# Tuning a minibinder against a Methanosarcinales response regulator

The surface covered by this binder centred on an exposed β-strand edge, flanked by helices bearing both charged and hydrophobic side chains. It belonged to a Methanosarcinales response regulator with a CheY-like receiver domain and a winged-helix DNA-binding domain. All structures and effects described here were computed predictions, plausible but untested by experiment.

Target sequence: MMNAGETYDIVHDLRAGLRSKTVLFLAPVDVPVGRIVYFYVSDLLQSDPQQKVVWLCLKTPSNKVLRMFQEYKYEIDPARIMFIDLLPAGTEPHDDILYFSSPSDHTKIASHVSQLFDKFPGSLLVIDSMTVLGTDNMQVVESFINFISTKVSEKNGSITAILGKDTLKVESEALIKSFFEIIVELTNIGEIHTEIGMKTLDARFQVEDGKLSFEYIQKKLKRGRLKILIVDDEPDISDLLRLSLSNQPYDFVVAYNGQQAIEATLRERPDLILLDIMMPDMDGYEVVEHLKQSATSANIPVIMISAKTAIEDKVRGMELGIDDYIAKPFDKREVNARIRMVMRRFGWIEEE

Starting binder, 85 residues: MTPHERIAAELEEAAKEEDPGADVIVTAIEENGLVYFHWDIVLDGDEENPVRETYVFDADADLDDILPRLATILRALIRKMRAAQ

Co-folded model of the target and the binder:
């Protein structure tokens, strides 16, 4: 469910938290990270009439950057973006290979950055993308990043950079991440995760009618044991399911109808709910609808347990944002595997 | 002693009958027309591997249905905990 108030709050937190910092946007190559980064730049420019941007075009040529702002319907004043575009004419963006790996390329780029930051102190440097700086000589990349960071910092600027996740060796990615104060990670299921100061920001993003919106993922990083609410009106099924999971690091709350489930959720605050669809009086979807009405319970993950019968129920579940389904009769290993998959997406770290 | 507290005591007794090494504490709390039976199970003092569970019933639910069901589950849990050692 989209909430205009949550979008406003999350955008405010991102703007305030990322401002004047060195920020790395880390995303898988199949995630449209540009939607988020271009939005952030547009929002920043609108919120501060004095803000200027220096855009380093290592992957996407400047004419395409401007076109993408238009395609995304983000309003910008192009006069407030100064481009450093050294790409050959007609270059098409490519995720895999554009290298500016030579020392002379780095010197040329650094000279342009320095010149622009002398003229426009306090600017935001956008590096699109770190991926193309090469992977075989990280000492050269390290020297380049240090130089750029120093120049920008001397002029009271900030940096926003983009890196494709898993496009570099693990140790190279880790080294690049170490140069940035804030890592903003995007996922292929439409999530944004970052830590600003001592607070985490975990949100889901969506694009509707060309508009970007956000909603909080209420789960914080969770370690160790999980509290799981099991709801099924057939006591033998609920008790069997609980017993099937008895050797796992889970604490259980067991309820036998929808009303009990709603009250137990509020009182016990489970980390995940296993919820039967077919219950008398209040079915599983009605339970989810009730839970979605409160901010304290709306973001608790729900796995539905279903007999193999109702396509209509699956469509309704998709509209309600149900996190997964398990068919009856269930296999205990499948149930546990799905619990682990859902909870890891929500920040769970299993402890020894 | 309330009827729910009596059930809690009977469950603790059933746990000891099943395995003398099982330390089980059962509490019953009534709230908003519901009763919450909570148990904390530790086997042979192994406090690093506890089992903590809560079972929710209507406060007016039939006690003759509740006790046998919870006792069956509790005994089965203890047997599984013992087997996992």
């Amino acid at each position: 469910m989209m909430n205009a108030g949550e979008t406003y709050d999350i955008v405010h937190d991102l703007r305030a938290g990322l401002r004047s910092k060195t920020v790395l946007f880390l995303a898988p190559v199949d995630v449209p990270v540009g939607r988020i980064v271009y939005f952030y730049v547009s929002d920043l420019l609108q919120s501060d009439p004095q803000q200027k941007v220096v855009w380093l075009c290592l992957k996407t040529p400047s004419n395409k950057v401007l076109r993408m702002f238009q395609e995304y319907k983000y309003e910008i004043d192009p006069a407030r973006i100064m481009f450093i575009d050294l790409l050959p004419a007609g270059t098409e963006p490519h995720d895999d290979i554009l290298y500016f790996s030579s020392p002379s390329d780095h010197t040329k780029i650094a000279s342009h950055v320095s010149q622009l930051f002398d003229k426009f102190p306090g600017s935001l440097l956008v590096i699109d993308s770190m991926t193309v700086l090469g992977t075989d000589n990280m000492q050269v990349v390290e020297s380049f990043i240090n130089f750029i960071s120093t120049k920008v910092s001397e002029k009271n600027g900030s940096i926003t950079a983009i890196l494709g996740k898993d496009t570099l060796k693990v140790e190279s990615e880790a080294l690049i991440k170490s140069f940035f104060e804030i890592i903003v990670e995007l996922t292929n299921i439409g999530e944004i995760h970052t830590e600003i100061g001592m607070k985490t920001l975990d949100a889901r993003f969506q694009v509707e009618d060309g508009k970007l919106s956000f909603e909080y993922i209420q789960k914080k990083l969770k370690r160790g044991r999980l509290k799981i609410l099991i709801v099924d009106d057939e006591p033998d099924i609920s008790d069997l399911l609980r017993l099937s999971l008895s050797n796992q690091p889970y604490d259980f709350v067991v309820a036998y109808n929808g009303q009990q489930a709603i009250e137990a959720t509020l009182r016990e605050r489970p980390d995940l709910i296993l919820l039967d669809i077919m219950m008398p009086d209040m079915d599983g979807y009605e339970v989810v609808e009730h839970l979605k009405q409160s901010a304290t319970s709306a973001n608790i993950p729900v796995i539905m347990i279903s007999a193999k019968t109702a396509i209509e129920d699956k469509v309704r579940g998709m509209e309600l944002g149900i996190d997964d389904y398990i068919a009856k009769p269930f296999d205990k290993r499948e149930v546990n595997a799905r619990i682990r998959m859902v909870m890891r997406r929500f920040g769970w770290i299993e402890e020894e | 002693m309330t009827p729910h507290e009596r059930i809690a005591a009977e469950l603790e007794e059933a746990a000891k009958e099943e395995d003398p090494g099982a330390d089980v504490i059962v509490t019953a709390i009534e709230e908003n027309g519901l009763v919450y039976f909570h148990w904390d199970i530790v086997l042979d003092g192994d406090e690093e591997n506890p089992v903590r569970e809560t079972y929710v019933f209507d406060a007016d639910a039939d006690l003759d249905d509740i006790l046998p069901r919870l006792a069956t589950i509790l005994r089965a849990l203890i047997r599984k905990m013992r087997a996992a050692q």

The binder's third strand paired with that edge, its Arg52, Thr54 and Val56 making backbone hydrogen bonds to target Phe252 and Val254. On one side, the binder's sheet met target Gln260 and Arg267; on the other, its second helix rested against target Asp239, Arg242 and Leu243. Each trial modified the baseline, the best design so far, and was judged against it.

## Trial 1: Pro50 to Ala, Asp58 to Asn

Together, Pro50 to Ala and Asp58 to Asn were predicted to destabilize the complex severely. Binder Pro50 had only grazed target Arg225, whereas Asp58 had hydrogen-bonded to target Gln260. The variant could not be placed reliably on the target and was dropped.

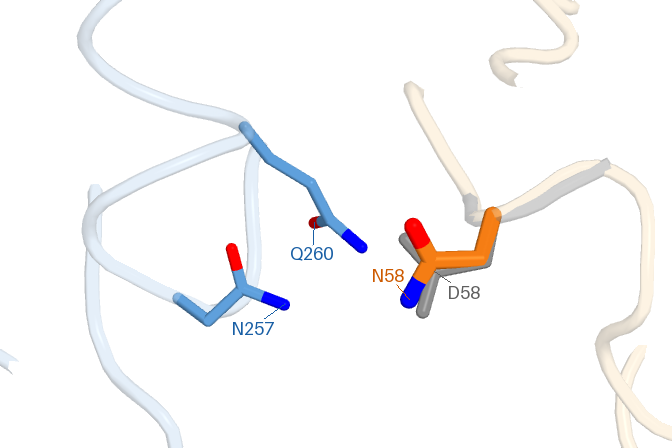
Asp58 to Asn, overlaid on the earlier pose, with the old side chain gray, the new one orange, and target Asn257 and Gln260 blue. Dashes in these pictures mark polar contacts in a single prediction; some don't hold up in repeat predictions, and the text doesn't count them.

## Trial 2: Pro50 to Ala

Alone, Pro50 to Ala left predicted binding about the same and was not kept. Alanine brushed target Arg225 just as proline had. This suggested that the previous loss involved Asp58, whose carboxylate may accept a hydrogen bond better than an amide does.

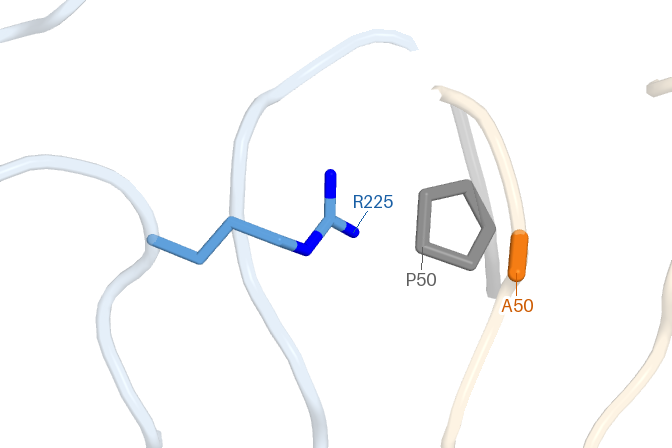
Pro50 to Ala beside target Arg225.

## Trial 3: Arg52 to Ile

The predicted effect of Arg52 to Ile was strongly negative, so the baseline stood. Arginine had bonded through its backbone to target Phe252 while lying near the like-charged target Arg225. Isoleucine removed that repulsion yet left no credible binding arrangement, perhaps because this polar neighbourhood suits a long, flexible, charged side chain.

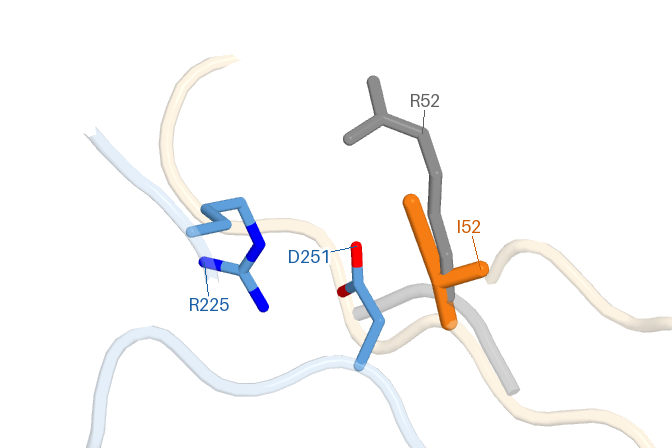
Arg52 to Ile with target Arg225 and Asp251.

## Trial 4: Glu53 to Asp

Glu53 to Asp was predicted to boost binding greatly and entered the baseline. The shorter acid kept its packing and salt bridge with target Arg242 but stopped packing against target Phe252. Binder Arg52 gained a salt bridge to target Asp251, while binder Lys80 lost its hydrogen bond to the backbone of target Leu243. Aspartate may have held the same charge pair in a better fit.

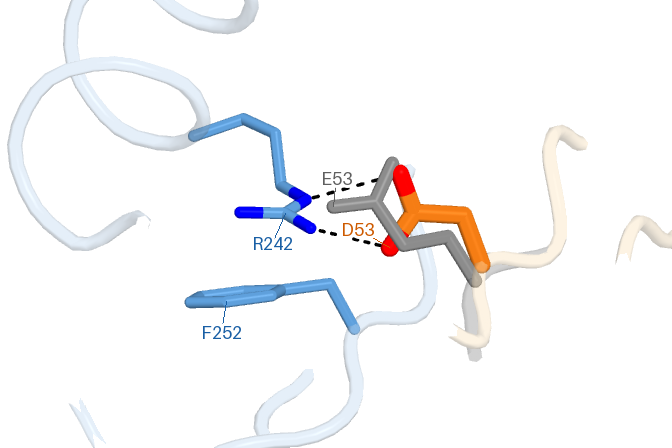
Glu53 to Asp with target Arg242 and Phe252.

## Trial 5: Glu10 to Arg, Ile73 to Leu

Combining Glu10 to Arg with Ile73 to Leu was predicted to diminish binding sharply. Binder Glu10 had made no lasting target contact, while Ile73 had leaned on target Asp239. The variant found no dependable placement and was discarded; either the charge reversal or the altered branching could have been responsible.

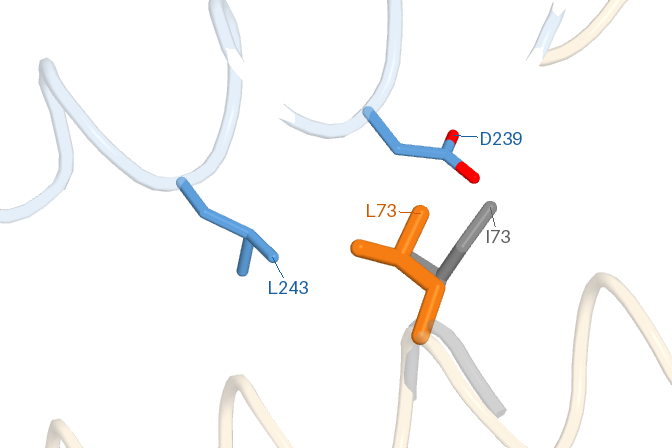
Ile73 to Leu, overlaid on the earlier pose, with target Asp239 and Leu243.

## Trial 6: Glu31 to Asp, Arg52 to Lys

Glu31 to Asp and Arg52 to Lys had a large negative predicted effect and were rejected. The binder shifted, and both positions disengaged, losing their respective salt bridges to target Arg267 and Asp251. Both substitutions preserved charge, so side-chain reach or shape probably mattered.

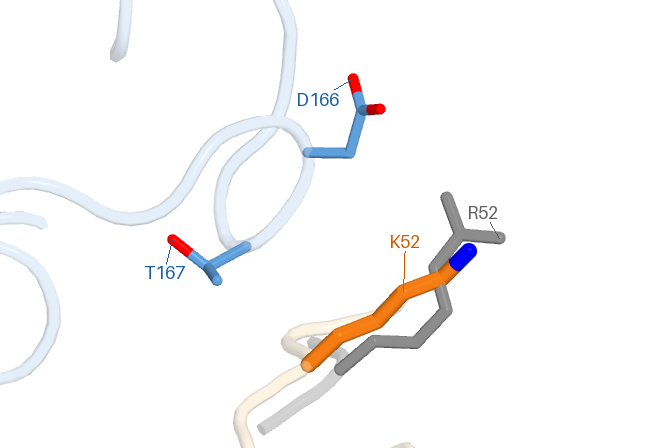
Arg52 to Lys, with the old binder overlaid on the new pose, near target Asp166 and Thr167.

## Trial 7: Pro50 to Ala, Arg52 to Lys, Leu77 to Ile, Ala84 to Ser

Pro50 to Ala, Arg52 to Lys, Leu77 to Ile and Ala84 to Ser were jointly predicted to stabilize the complex, and all were carried forward. Binder Ser84 formed a new hydrogen bond to target Asn247. Ile77 stayed against target Arg242 but left target Leu243, which binder Ile73 now reached.

Meanwhile, binder position 50 lost a backbone hydrogen bond to target Arg225, and Lys52 retained only the backbone pairing with target Phe252. Gains along the helix may have outweighed these losses, though no substitution could be credited individually.

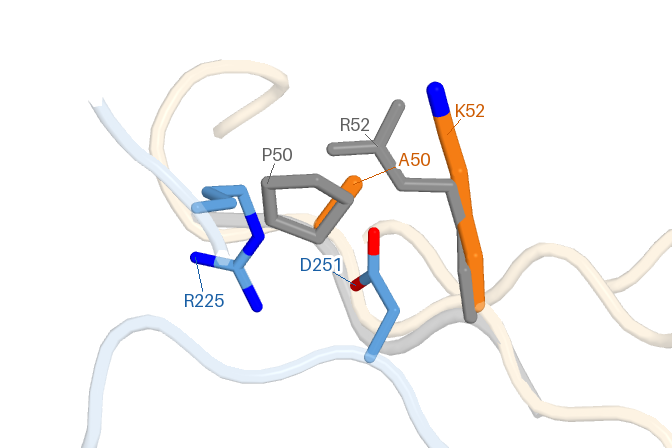
Arg52 to Lys and Pro50 to Ala with target Arg225 and Asp251.

## Trial 8: Phe57 to Gln

The predicted effect of Phe57 to Gln was neutral, and phenylalanine stayed. Glutamine also lay against target Tyr256, which gained a hydrogen bond from binder Arg69. An aromatic ring therefore seemed optional at position 57.

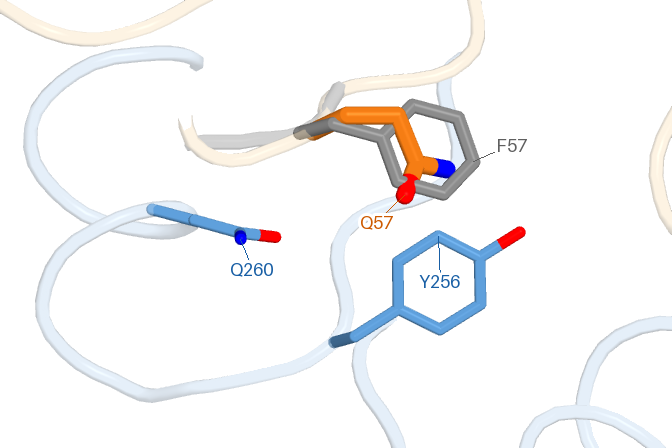
Phe57 to Gln with target Tyr256 and Gln260.

## Trial 9: Tyr55 to Phe

Tyr55 to Phe was predicted to destabilize the complex markedly and was set aside. The ring still met target Val254, but the binder moved: its Ile73 and Lys80 left target Leu243, and its Ser84 lost target Asn247. The hydroxyl apparently helped position the binder, although the contacts did not reveal how.

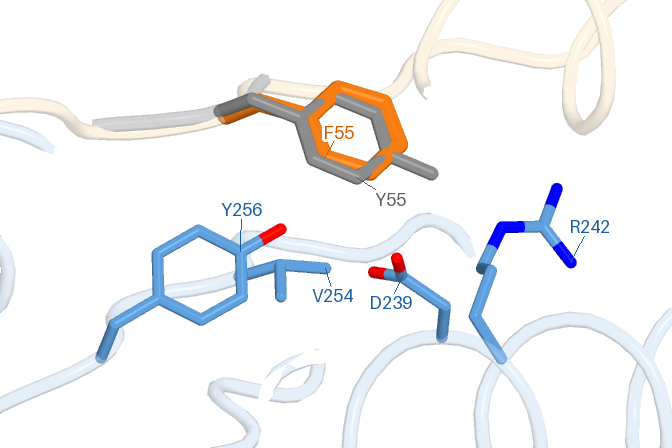
Tyr55 to Phe among target Asp239, Arg242, Val254 and Tyr256.

## Trial 10: Leu34 to Ile, Val56 to Thr, Phe57 to Ala, Arg69 to Gln

Predicted binding diminished steeply with Leu34 to Ile, Val56 to Thr, Phe57 to Ala and Arg69 to Gln. Binder Leu34 and Val56 had both pressed against target Gln260, Phe57 against target Tyr256, and Arg69 against target Pro235. No convincing complex remained, possibly because several packing surfaces changed at once, and the baseline was retained.

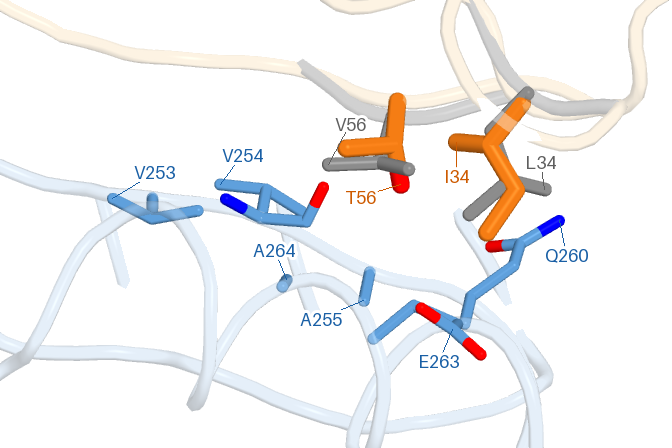
Val56 to Thr and Leu34 to Ile, overlaid on the earlier pose, with target Val254, Ala255, Gln260 and Glu263.

## Trial 11: Glu30 to Arg, Lys52 to Arg, Asp53 to Gln, Ala76 to Leu

For Glu30 to Arg, Lys52 to Arg, Asp53 to Gln and Ala76 to Leu, the predicted effect was heavily negative. The binder's placement became uncertain, and none was kept. Glutamine removed the charge paired with target Arg242, and leucine added bulk beside target Leu243, but neither possible cause was isolated.

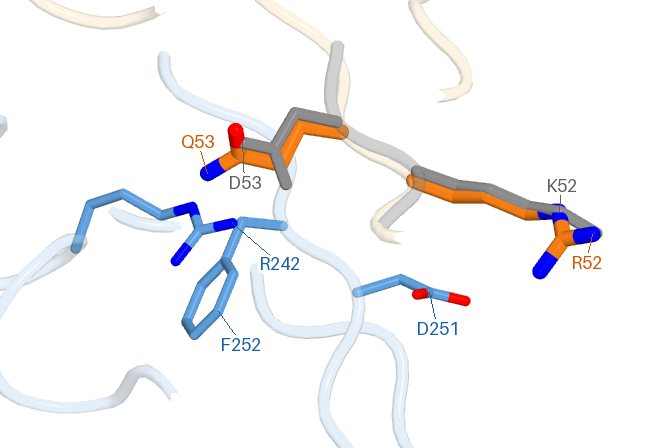
Asp53 to Gln and Lys52 to Arg, overlaid on the earlier pose, with target Arg242, Asp251 and Phe252.

## Trial 12: Trp39 to Phe, Asp40 to His

Trp39 to Phe with Asp40 to His made little predicted difference, leaving the baseline in place. Neither position engaged the target steadily before or after. Binder Arg69 gained a salt bridge to target Asp239 without evident benefit.

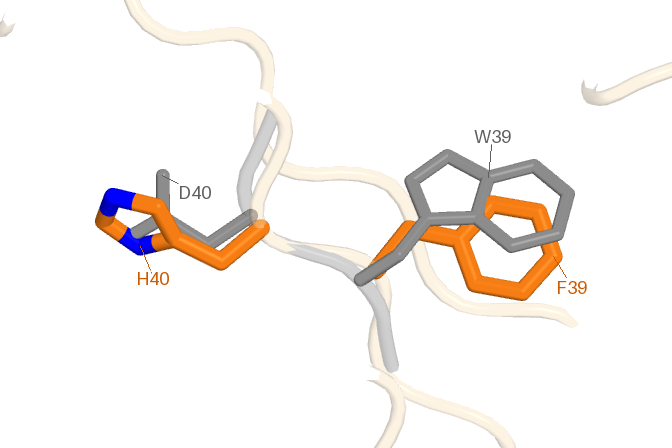
Trp39 to Phe and Asp40 to His, with no target residue close enough to draw.

## Trial 13: Glu31 to Arg, Asp58 to Asn, Ala76 to Met, Ile77 to Leu

Glu31 to Arg, Asp58 to Asn, Ala76 to Met and Ile77 to Leu were predicted to diminish binding greatly and were discarded. The binder shifted, and its position 31 lost the salt bridge to target Arg267. Binder Asn58 and Leu77 made only glancing contacts, although Met76 still met target Leu243. Losing both interface acids was a plausible but unproven cause.

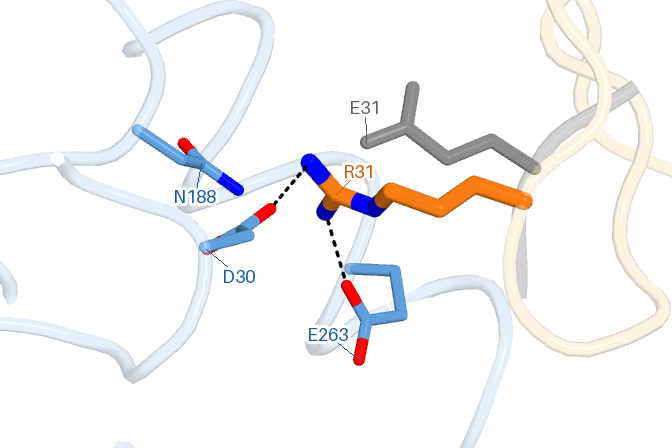
Glu31 to Arg, with the old binder overlaid on the new pose, and target Asp30, Asn188 and Glu263.

## Trial 14: Lys52 to Arg

Reverting Lys52 to Arg had essentially no predicted effect, so lysine remained. Both made the same backbone bond to target Phe252. Their equivalence suggested that Glu31 to Asp drove the loss in trial 6, and that lysine contributed little to the gain in trial 7.

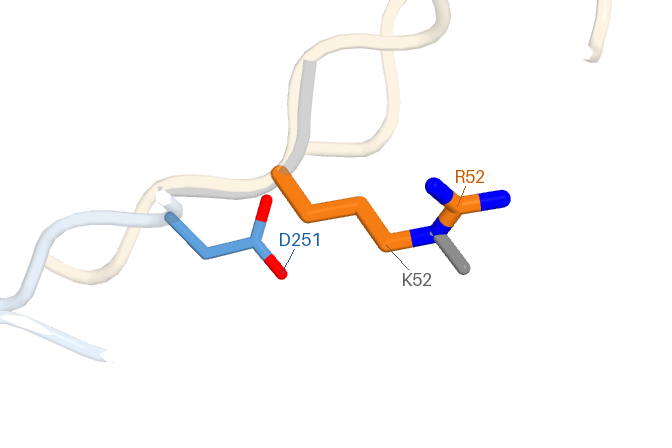
Lys52 to Arg beside target Asp251.

## Trial 15: Glu48 to Asp, Pro68 to Arg

The predicted effect of Glu48 to Asp with Pro68 to Arg was positive, and both joined the baseline. Contacts did not explain this, since neither position held onto the target before or after. Removing proline may have steadied the binder's second helix, but that substitution was never tested alone.

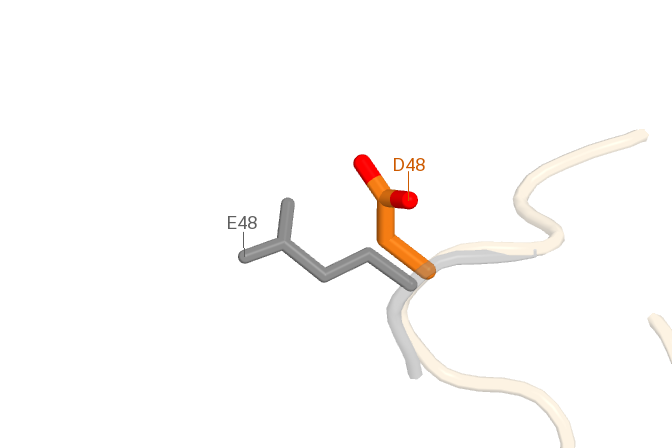
Glu48 to Asp, with no target residue near enough to show.

## Trial 16: Glu31 to Leu, Lys52 to Gly

Pairing Glu31 to Leu with Lys52 to Gly was predicted to destabilize the complex severely, and neither was adopted. No reliable arrangement emerged. Leucine could not form the salt bridge to target Arg267, and glycine may have loosened the strand paired with target Phe252.

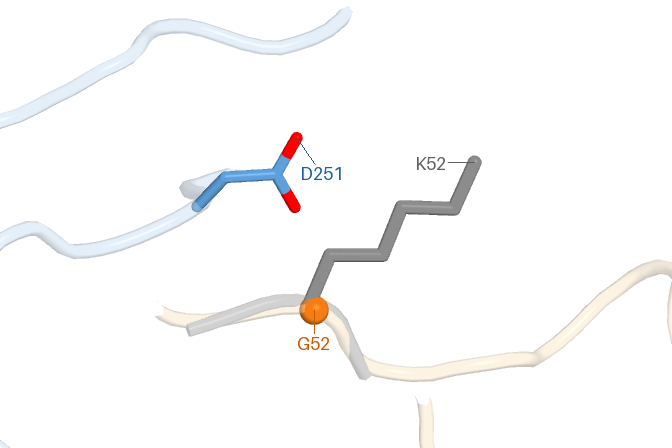
Lys52 to Gly, overlaid on the earlier pose, near target Asp251.

## The resulting design

The best design came from trial 15, with predicted binding far better than at the start. It carried Glu48 to Asp, Pro50 to Ala, Arg52 to Lys, Glu53 to Asp, Pro68 to Arg, Leu77 to Ile and Ala84 to Ser.

Final binder: MTPHERIAAELEEAAKEEDPGADVIVTAIEENGLVYFHWDIVLDGDEDNAVKDTYVFDADADLDDILRRLATILRAIIRKMRASQ

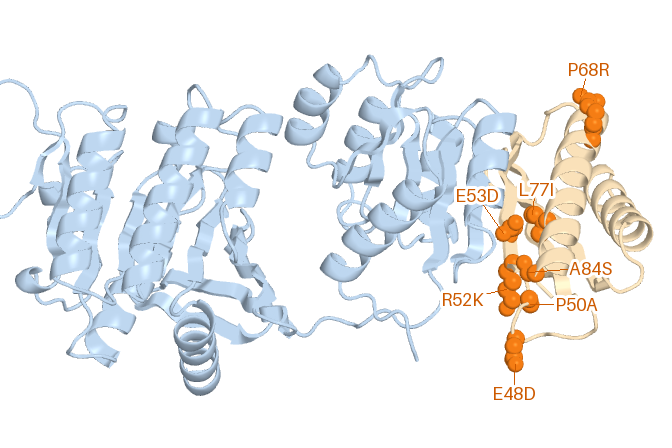
The final complex, with the target pale blue, the binder pale orange and the substituted side chains as orange spheres.

## What this target wants from a binder

The predictions favored a binder strand paired through positions 52, 54 and 56 with target Phe252 and Val254, supported by well-placed acids: Asp53 at target Arg242 and, on less direct evidence, Glu31 at target Arg267 and Asp58 at target Gln260. Binder position 55 preferred tyrosine, position 52 accepted lysine or arginine, and position 57 tolerated phenylalanine or glutamine. In the favored design, binder Leu34 and Tyr36 covered one target helix, Ile73, Ala76 and Ile77 covered the other, and Ser84 reached target Asn247.

The predictions argued against isoleucine at binder position 52 and against removing the hydroxyl of Tyr55. Combinations that shortened, neutralized or reversed the acid at position 31, or neutralized Asp53 or Asp58, also fared poorly.